The target is a biotin/lipoyl-binding protein from Desulfuromonas acetexigens, possibly a single domain of it, and the binder is an antibody Fv.

Target sequence: MTGATLFRQVGAPMPGKIFKLLVNVGDEVKAGETLLSTEAMKMETNVKAKEDGVVKEVLFKEGDQVQQGDLLVLLG

Starting design: VH: QVQLVQSGAEVKKPGSSVKVSCKASGYTSSSYNIHWVRQAPGQGLEWMGVIDIKDGSTDYNQRFKGRVTITADESTSTAYMELSSLRSEDTAVYYCARQLLYLKVFLYWGQGTLVTVSS VL: DIVMTQTPLSLSVTPGQPASISCRSSRSALDSDGLYNLHWYLQKPGQSPQLLIYKASNPLIGVPDRFSGSGSGTDFTLKISRVEAEDVGVYYCSQFHDSQATFGQGTKLEIK

Here is the predicted structure of the unmutated complex.
């Protein structure tokens, strides 16, 4: 077994605008916890942690435009 | 989407100086370290220096012997690189790049600024 | 102080065939967090460099899974399992050290 992936990359699921940013670098999060929401076409979409982790990078702030696949949050 | 937009191409004479700007647009506040990397025609990447935009601290590649000065204006999210005493071998494309602080990696790069030094 | 040596400096690959690029550093890339500050970038023709692999072995989100990185200490390898036309460009390894960075000379990948 080669080493497990140390990081979880949380990407934008679709184009949109960062609506709410709910975490800061250093926060501990649980699987299922909402990290941020995006807004497109007046619809808010929650972006959630898939696994427990600590927030290592936050790449965008509220109001920023993102494209599908953009790295939003790095968990470690 | 984070983008780094650099100032336009320049043609300079030997012995003069050039100042290239790098403005973050679509900006986030998670990383404030801006690096400068140059690439002479047909050559590889050469690291020049770094600035922490928040506190203005800098570090430089000593190969430039103090000819490089990097500054920043936090209020406009803009970094500047000034190279003095230009020589023909300073002809290059100059890139700015934004470091991710935890990963220590260059995720976002400017489009590059061609500086041509000729007599 | 740090010298990063890539081999080969150029390679020409038939589409669909594998490619392998070696990066050797004069100083260990190991950081206090137990990870290697060794990264791989691709510069496609006419473009700025783009990040492919961070911390030796972690592909950036969106990078095709045919790209992989491995290695430890001072010796690192980038592999492309099946080269495609869009993979043409110059590949750079880079070490981040003491707030600074050093790049290898680059490896130019061409389609044969």
């Amino acid at each position: 077994m080669t080493g497990a992936t140390l990081f979880r990359q949380v990407g934008a699921p679709m184009p949109g605008k960062i609506f709410k940013l709910l975490v800061n670098v250093g926060d501990e999060v649980k699987a299922g916890e909402t990290l941020l929401s995006t807004e497109a076409m007046k619809m808010e979409t929650n972006v959630k942690a898939k696994e427990d982790g600590v927030v290592k990078e936050v790449l965008f702030k509220e109001g920023d435009q993102v494209q599908q696949g953009d790295l939003l949050v790095l968990l470690g | 989407q984070v983008q780094l937009v650099q100032s336009g191409a320049e043609v300079k004479k030997p012995g003069s100086s050039v100042k290239v700007s790098c403005k973050a647009s679509g900006y986030t506040s998670s990383s404030y370290n801006i690096h400068w990397v140059r690439q002479a025609p047909g050559q590889g990447l050469e690291w020049m220096g770094v600035i922490d935009i928040k506190d203005g601290s800098t570090d430089y590649n000593q190969r430039f012997k103090g000819r490089v000065t990097i500054t920043a204006d936090e209020s406009t999210s803009t970094a500047y690189m000034e190279l003095s005493s230009l020589r023909s071998e300073d002809t290059a494309v100059y890139y700015c790049a934004r470091q991710l602080l935890y990963l220590k990696v260059f995720l976002y790069w400017g489009q590059g600024t061609l500086v041509t030094v000729s007599s | 102080d740090i010298v990063m040596t890539q081999t080969p400096l150029s390679l020409s690959v038939t589409p669909g065939q594998p490619a392998s690029i070696s990066c050797r550093s004069s100083r260990s890339a190991l950081d206090s967090d137990g990870l290697y500050n060794l990264h791989w970038y691709l510069q496609k023709p006419g473009q700025s460099p783009q990040l492919l692999i961070y911390k030796a072995s972690n592909p950036l989100i969106g990078v095709p899974d045919r790209f992989s990185g491995s290695g430890s200490g001072t010796d690192f390898t980038l592999k492309i399992s099946r080269v495609e036309a869009e993979d043409v460009g110059v590949y750079y390894c880079s070490q981040f050290h003491d707030s600074q960075a050093t790049f290898g000379q680059g490896t130019k990948l061409e389609i044969k």

The site combines strands and loops. At the start, CDR-H3 lies against target Phe7, Lys56, Glu57, Leu59 and Leu74, while VL meets Leu6, Phe7, Gln9 and Leu71. Numbering is sequential along each chain. All structures and binding effects here are computed, not measured, and may be mistaken.

## Trial 1: VL I61F

VL I61F underperforms the starting design in silico. This CDR-L2 residue keeps its backbone hydrogen bond and packing with target Gln9, but trades Leu71 for Gly11 and Gly69. Glycines have no side chain to pack against, so the ring probably gains less than it gives up.

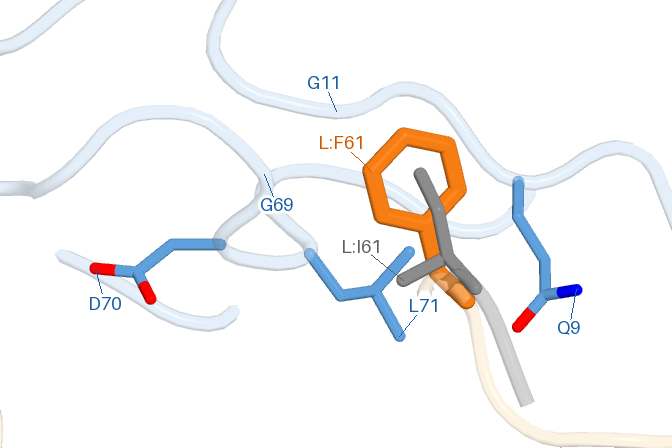
VL I61F near target Gln9, Gly11, Gly69 and Leu71, with the old side chain gray, the new one orange and target residues blue. The close-ups each come from a single predicted structure, whose polar contacts are dashed; the text counts only contacts that most of the models share.

## Trial 2: VH Y102L

VH Y102L underperforms by a wide margin in silico. In CDR-H3, Tyr102 packs against target Phe7, Lys56 and Glu57 and makes a backbone hydrogen bond to Glu57. The leucine variant cannot be placed reliably, leaving its contacts unknown.

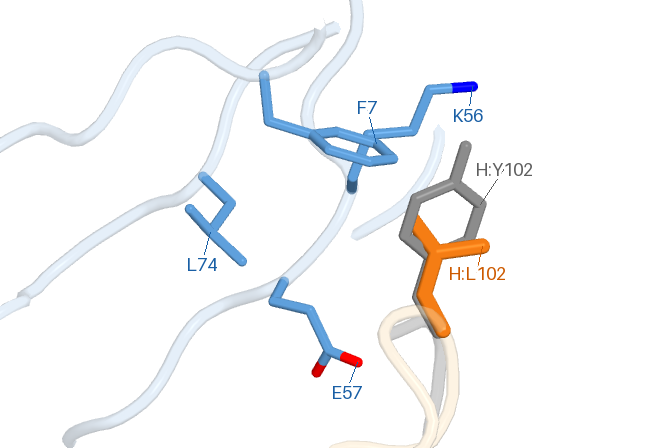
VH Y102L with target Phe7, Lys56, Glu57 and Leu74.

## Trial 3: VL Y54F

VL Y54F outperforms the starting design in silico and becomes the running best. Either ring at this framework position rests against target Phe7 and Gln9. The tyrosine hydroxyl has no hydrogen bond to the target, so removing it may spare the cost of burying a polar group.

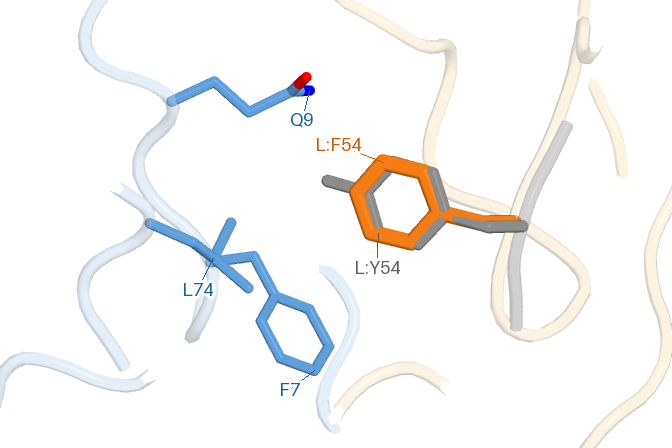
VL Y54F with target Phe7, Gln9 and Leu74.

## Trial 4: VH Y102P

In silico, VH Y102P heavily underperforms the running best. Proline still touches target Lys56 and Glu57 but loses Phe7, and both it and VH Leu103 lose their backbone hydrogen bonds to Glu57. Proline has no amide hydrogen to donate, which may explain the disruption. New packing by VH Thr28 on target Lys61 and VH Leu100 on Glu57 does not compensate.

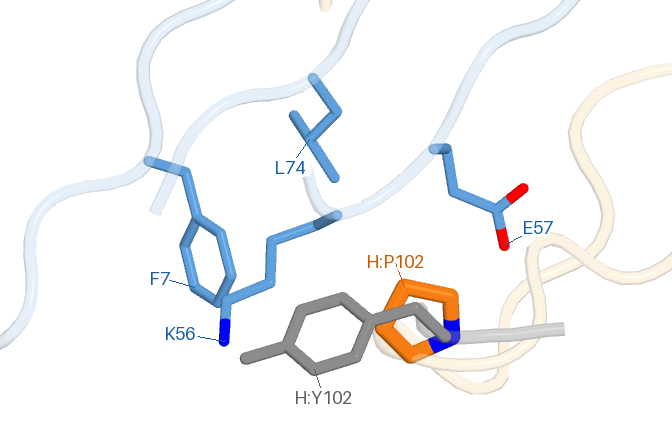
VH Y102P beside target Phe7, Lys56, Glu57 and Leu74.

## Trial 5: VH Q99E

VH Q99E performs on a par with the running best in silico and is not kept. Neither side chain at this CDR-H3 position touches the target consistently, so the added charge has no direct partner there.

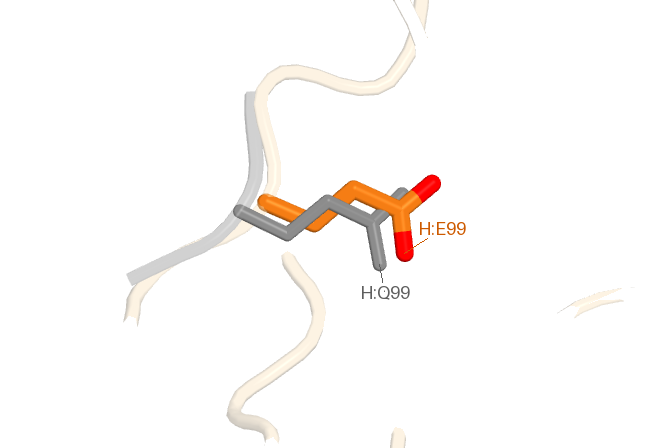
VH Q99E, with no target residue near enough to draw.

## Trial 6: VL K55M

VL K55M makes no appreciable difference in silico, so CDR-L2 keeps its lysine. Both residues pack against target Phe7, suggesting that the contact relies on a long aliphatic chain more than on charge.

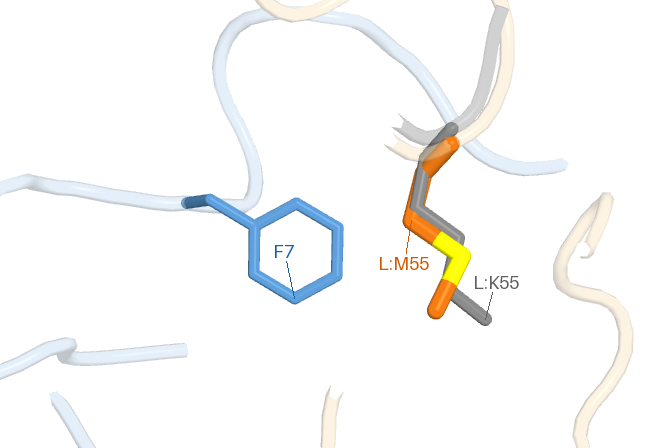
VL K55M with target Phe7.

## Trial 7: VL L60E

VL L60E underperforms sharply in silico. Leu60, in CDR-L2, only grazes target Gln9, yet the glutamate variant yields no dependable binding arrangement. Its neighbours VL Pro59 and Ile61 make backbone hydrogen bonds to Gln9, so the effect may be indirect.

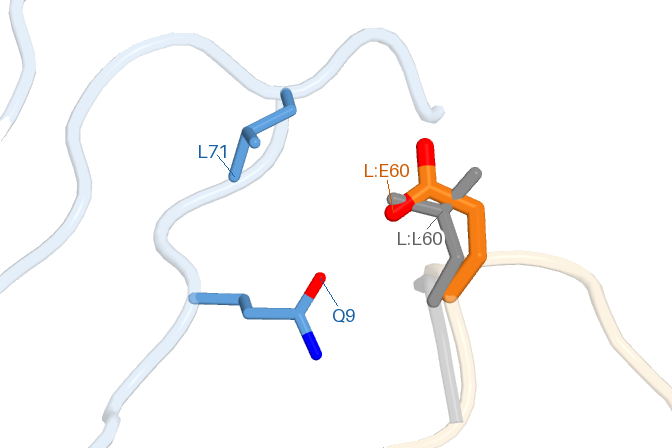
VL L60E, overlaid on the earlier design's pose, with target Gln9 and Leu71.

## Trial 8: VL L60T

With VL L60T, the design greatly underperforms the running best in silico. Threonine brushes target Gln9 just as leucine does, so the contacts do not explain the loss. It is uncharged, so charge cannot be the whole problem at this position.

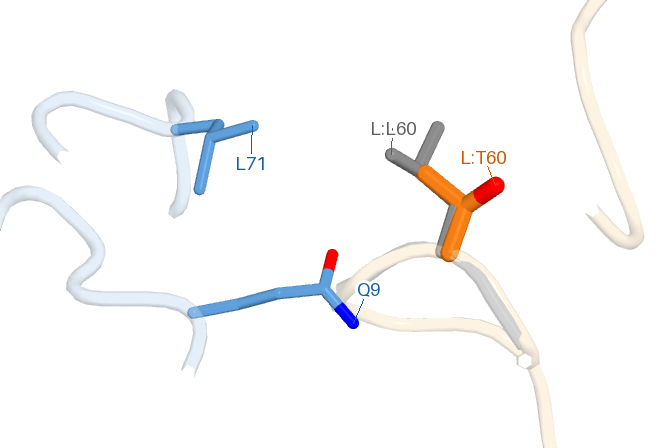
VL L60T near target Gln9 and Leu71.

## Trial 9: VL L60V

VL L60V also underperforms in silico, though less severely. The marginal contact with target Gln9 is unchanged. The series suggests that leucine's size and hydrophobicity support CDR-L2, with the smaller valine a partial replacement and polar residues poorer ones.

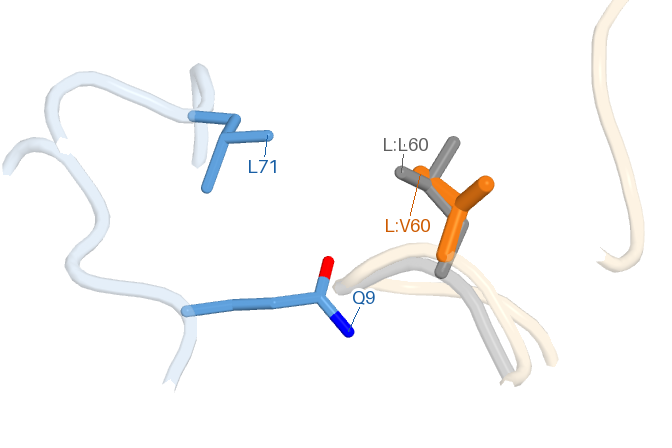
VL L60V near target Gln9 and Leu71.

## Trial 10: VH Y102I

VH Y102I substantially underperforms in silico. Isoleucine retains packing with target Phe7 and Glu57, and the backbone hydrogen bond, but loses Lys56, while VH Thr28 picks up target Lys61. Since leucine also fares badly, bulky branched side chains may fit poorly here.

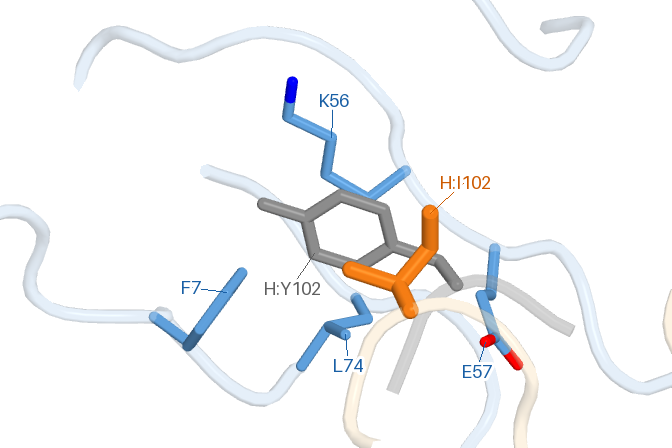
VH Y102I with target Phe7, Lys56, Glu57 and Leu74.

## Trial 11: VL L35N

VL L35N outperforms the running best in silico and is carried forward with Y54F. This CDR-L1 residue packs against target Phe7 before and after, so the contacts leave the gain unexplained. A polar amide may better suit the nearby backbone of the target's N-terminal loop.

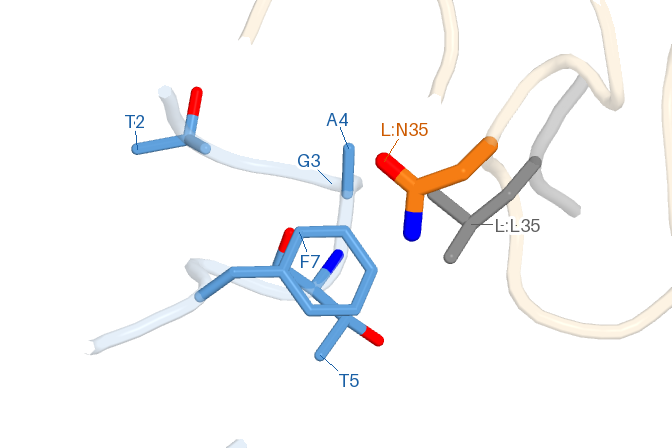
VL L35N with target Thr2, Gly3, Ala4, Thr5 and Phe7.

## Trial 12: VL N58Y

Adding VL N58Y gives a design that outperforms in silico and becomes the running best. In CDR-L2, Asn58 scarcely reaches target Phe7, whereas tyrosine packs against Leu6 and Phe7 and hydrogen-bonds to the Phe7 backbone. VL Asp33 also gains a backbone-to-backbone hydrogen bond with target Thr5.

This firmer modelled hold on the N-terminal loop apparently outweighs the losses: VH Ser30's hydrogen bond to the target Val58 backbone, VH Leu100's packing on Leu59, and VL Phe54's on Phe7.

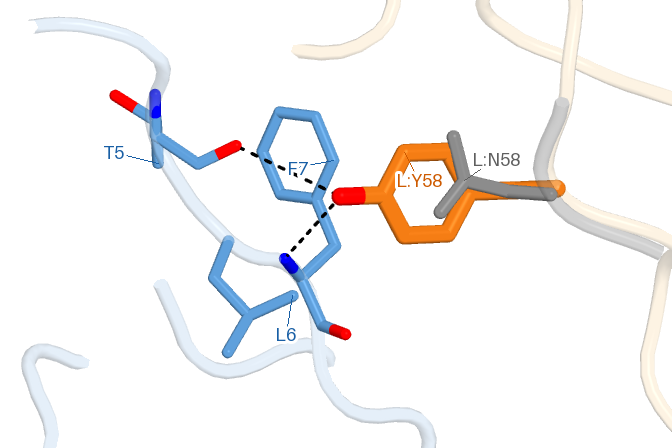
VL N58Y with target Thr5, Leu6 and Phe7.

## Trial 13: VH Y102P

Retried on the updated running best, VH Y102P underperforms in silico, by less than before. Proline again keeps packing with target Lys56 and Glu57 but gives up Phe7, and positions 102 and 103 lose their backbone hydrogen bonds to Glu57. The recurrence points to a backbone incompatibility.

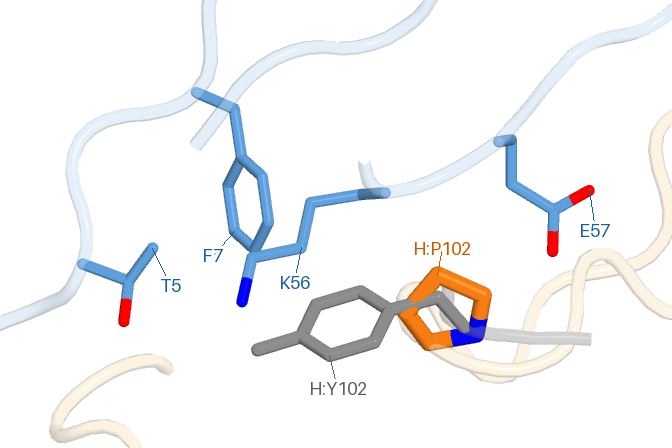
VH Y102P with target Thr5, Phe7, Lys56 and Glu57.

## Trial 14: VH Q99E

On this background, VH Q99E underperforms in silico. Position 99 still has no lasting target contact, but VH Leu103 loses its backbone hydrogen bond to target Glu57, while VL Phe54 regains Phe7. Given the earlier neutral result, the charge may disturb CDR-H3 only in some contexts.

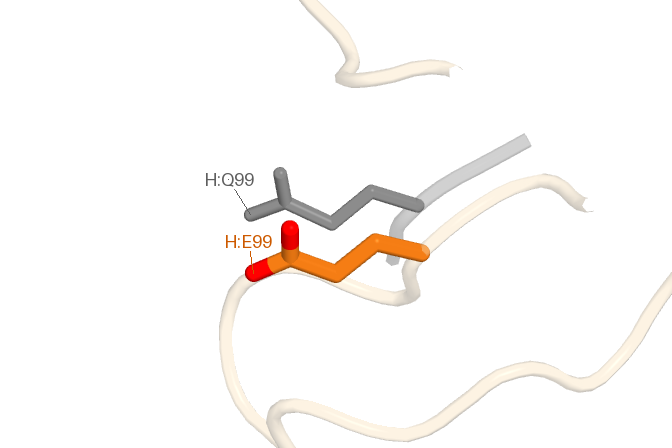
VH Q99E, with no target residue within drawing range.

## Trial 15: VH L107A

The VH L107A variant underperforms in silico. Leu107 lightly touches target Leu59, and alanine makes no consistent contact. So small a change at the interface suggests that leucine may also brace CDR-H3.

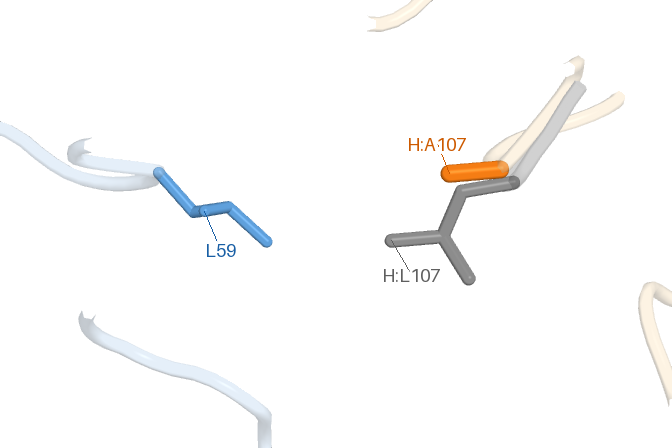
VH L107A with target Leu59.

## Trial 16: VH Y102A

VH Y102A roughly matches the running best in silico and is not adopted. Alanine loses target Phe7 but keeps Lys56, Glu57 and the backbone hydrogen bond, and VH Leu100 regains target Leu59.

The aromatic ring therefore looks dispensable here. An intact backbone and a side chain that does not crowd the site may matter more, although leucine and isoleucine were tested only on earlier backgrounds.

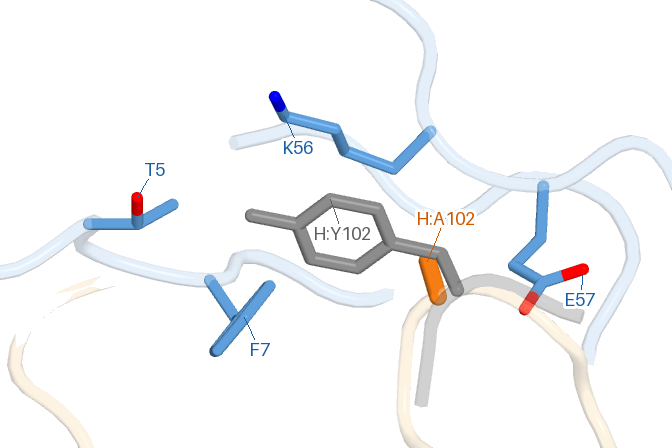
VH Y102A with target Thr5, Phe7, Lys56 and Glu57.

## What the target asks of a binder

The best design overall carries VL L35N/Y54F/N58Y. It far outperforms the start in silico, and its interface is predicted with confidence.

Final design: VH: QVQLVQSGAEVKKPGSSVKVSCKASGYTSSSYNIHWVRQAPGQGLEWMGVIDIKDGSTDYNQRFKGRVTITADESTSTAYMELSSLRSEDTAVYYCARQLLYLKVFLYWGQGTLVTVSS VL: DIVMTQTPLSLSVTPGQPASISCRSSRSALDSDGNYNLHWYLQKPGQSPQLLIFKASYPLIGVPDRFSGSGSGTDFTLKISRVEAEDVGVYYCSQFHDSQATFGQGTKLEIK

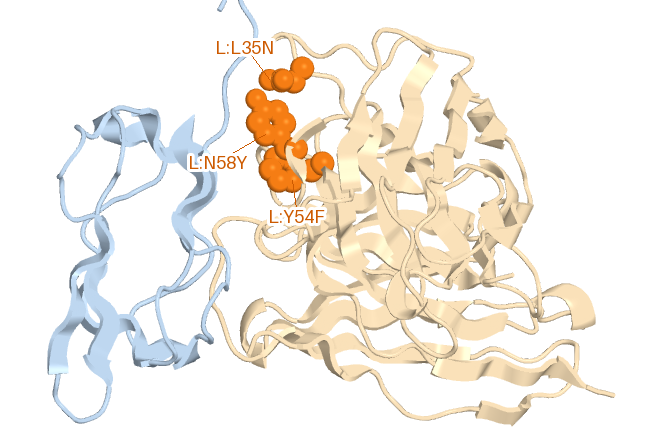
The final complex, with the target pale blue, the binder pale orange and side chains that differ from the start as orange spheres.

The predictions favor a binder that surrounds target Phe7 and secures the neighbouring backbone. VL Tyr58 supplies both aromatic packing and a hydrogen bond there. Polar Asn35 and the Asp33 backbone bond to the target Thr5 backbone in the final model, while VL position 55 accepts lysine or methionine against Phe7.

At target Gln9, they favor phenylalanine over tyrosine at VL 54 and backbone hydrogen bonds from VL Pro59 and Ile61, with isoleucine reaching Leu71. At target Glu57, they favor preserving the backbone hydrogen bonds of VH 101 to 103, with Leu103 packed against Phe7 and Leu74. VH 102 takes tyrosine or, in the final background, alanine.

The substitutions predicted to hurt are proline, leucine or isoleucine at VH 102, phenylalanine at VL 61 and, depending on context, glutamate at VH 99. VL Leu60 and VH Leu107 are best retained: they hardly touch the target, yet every replacement tried underperforms in silico.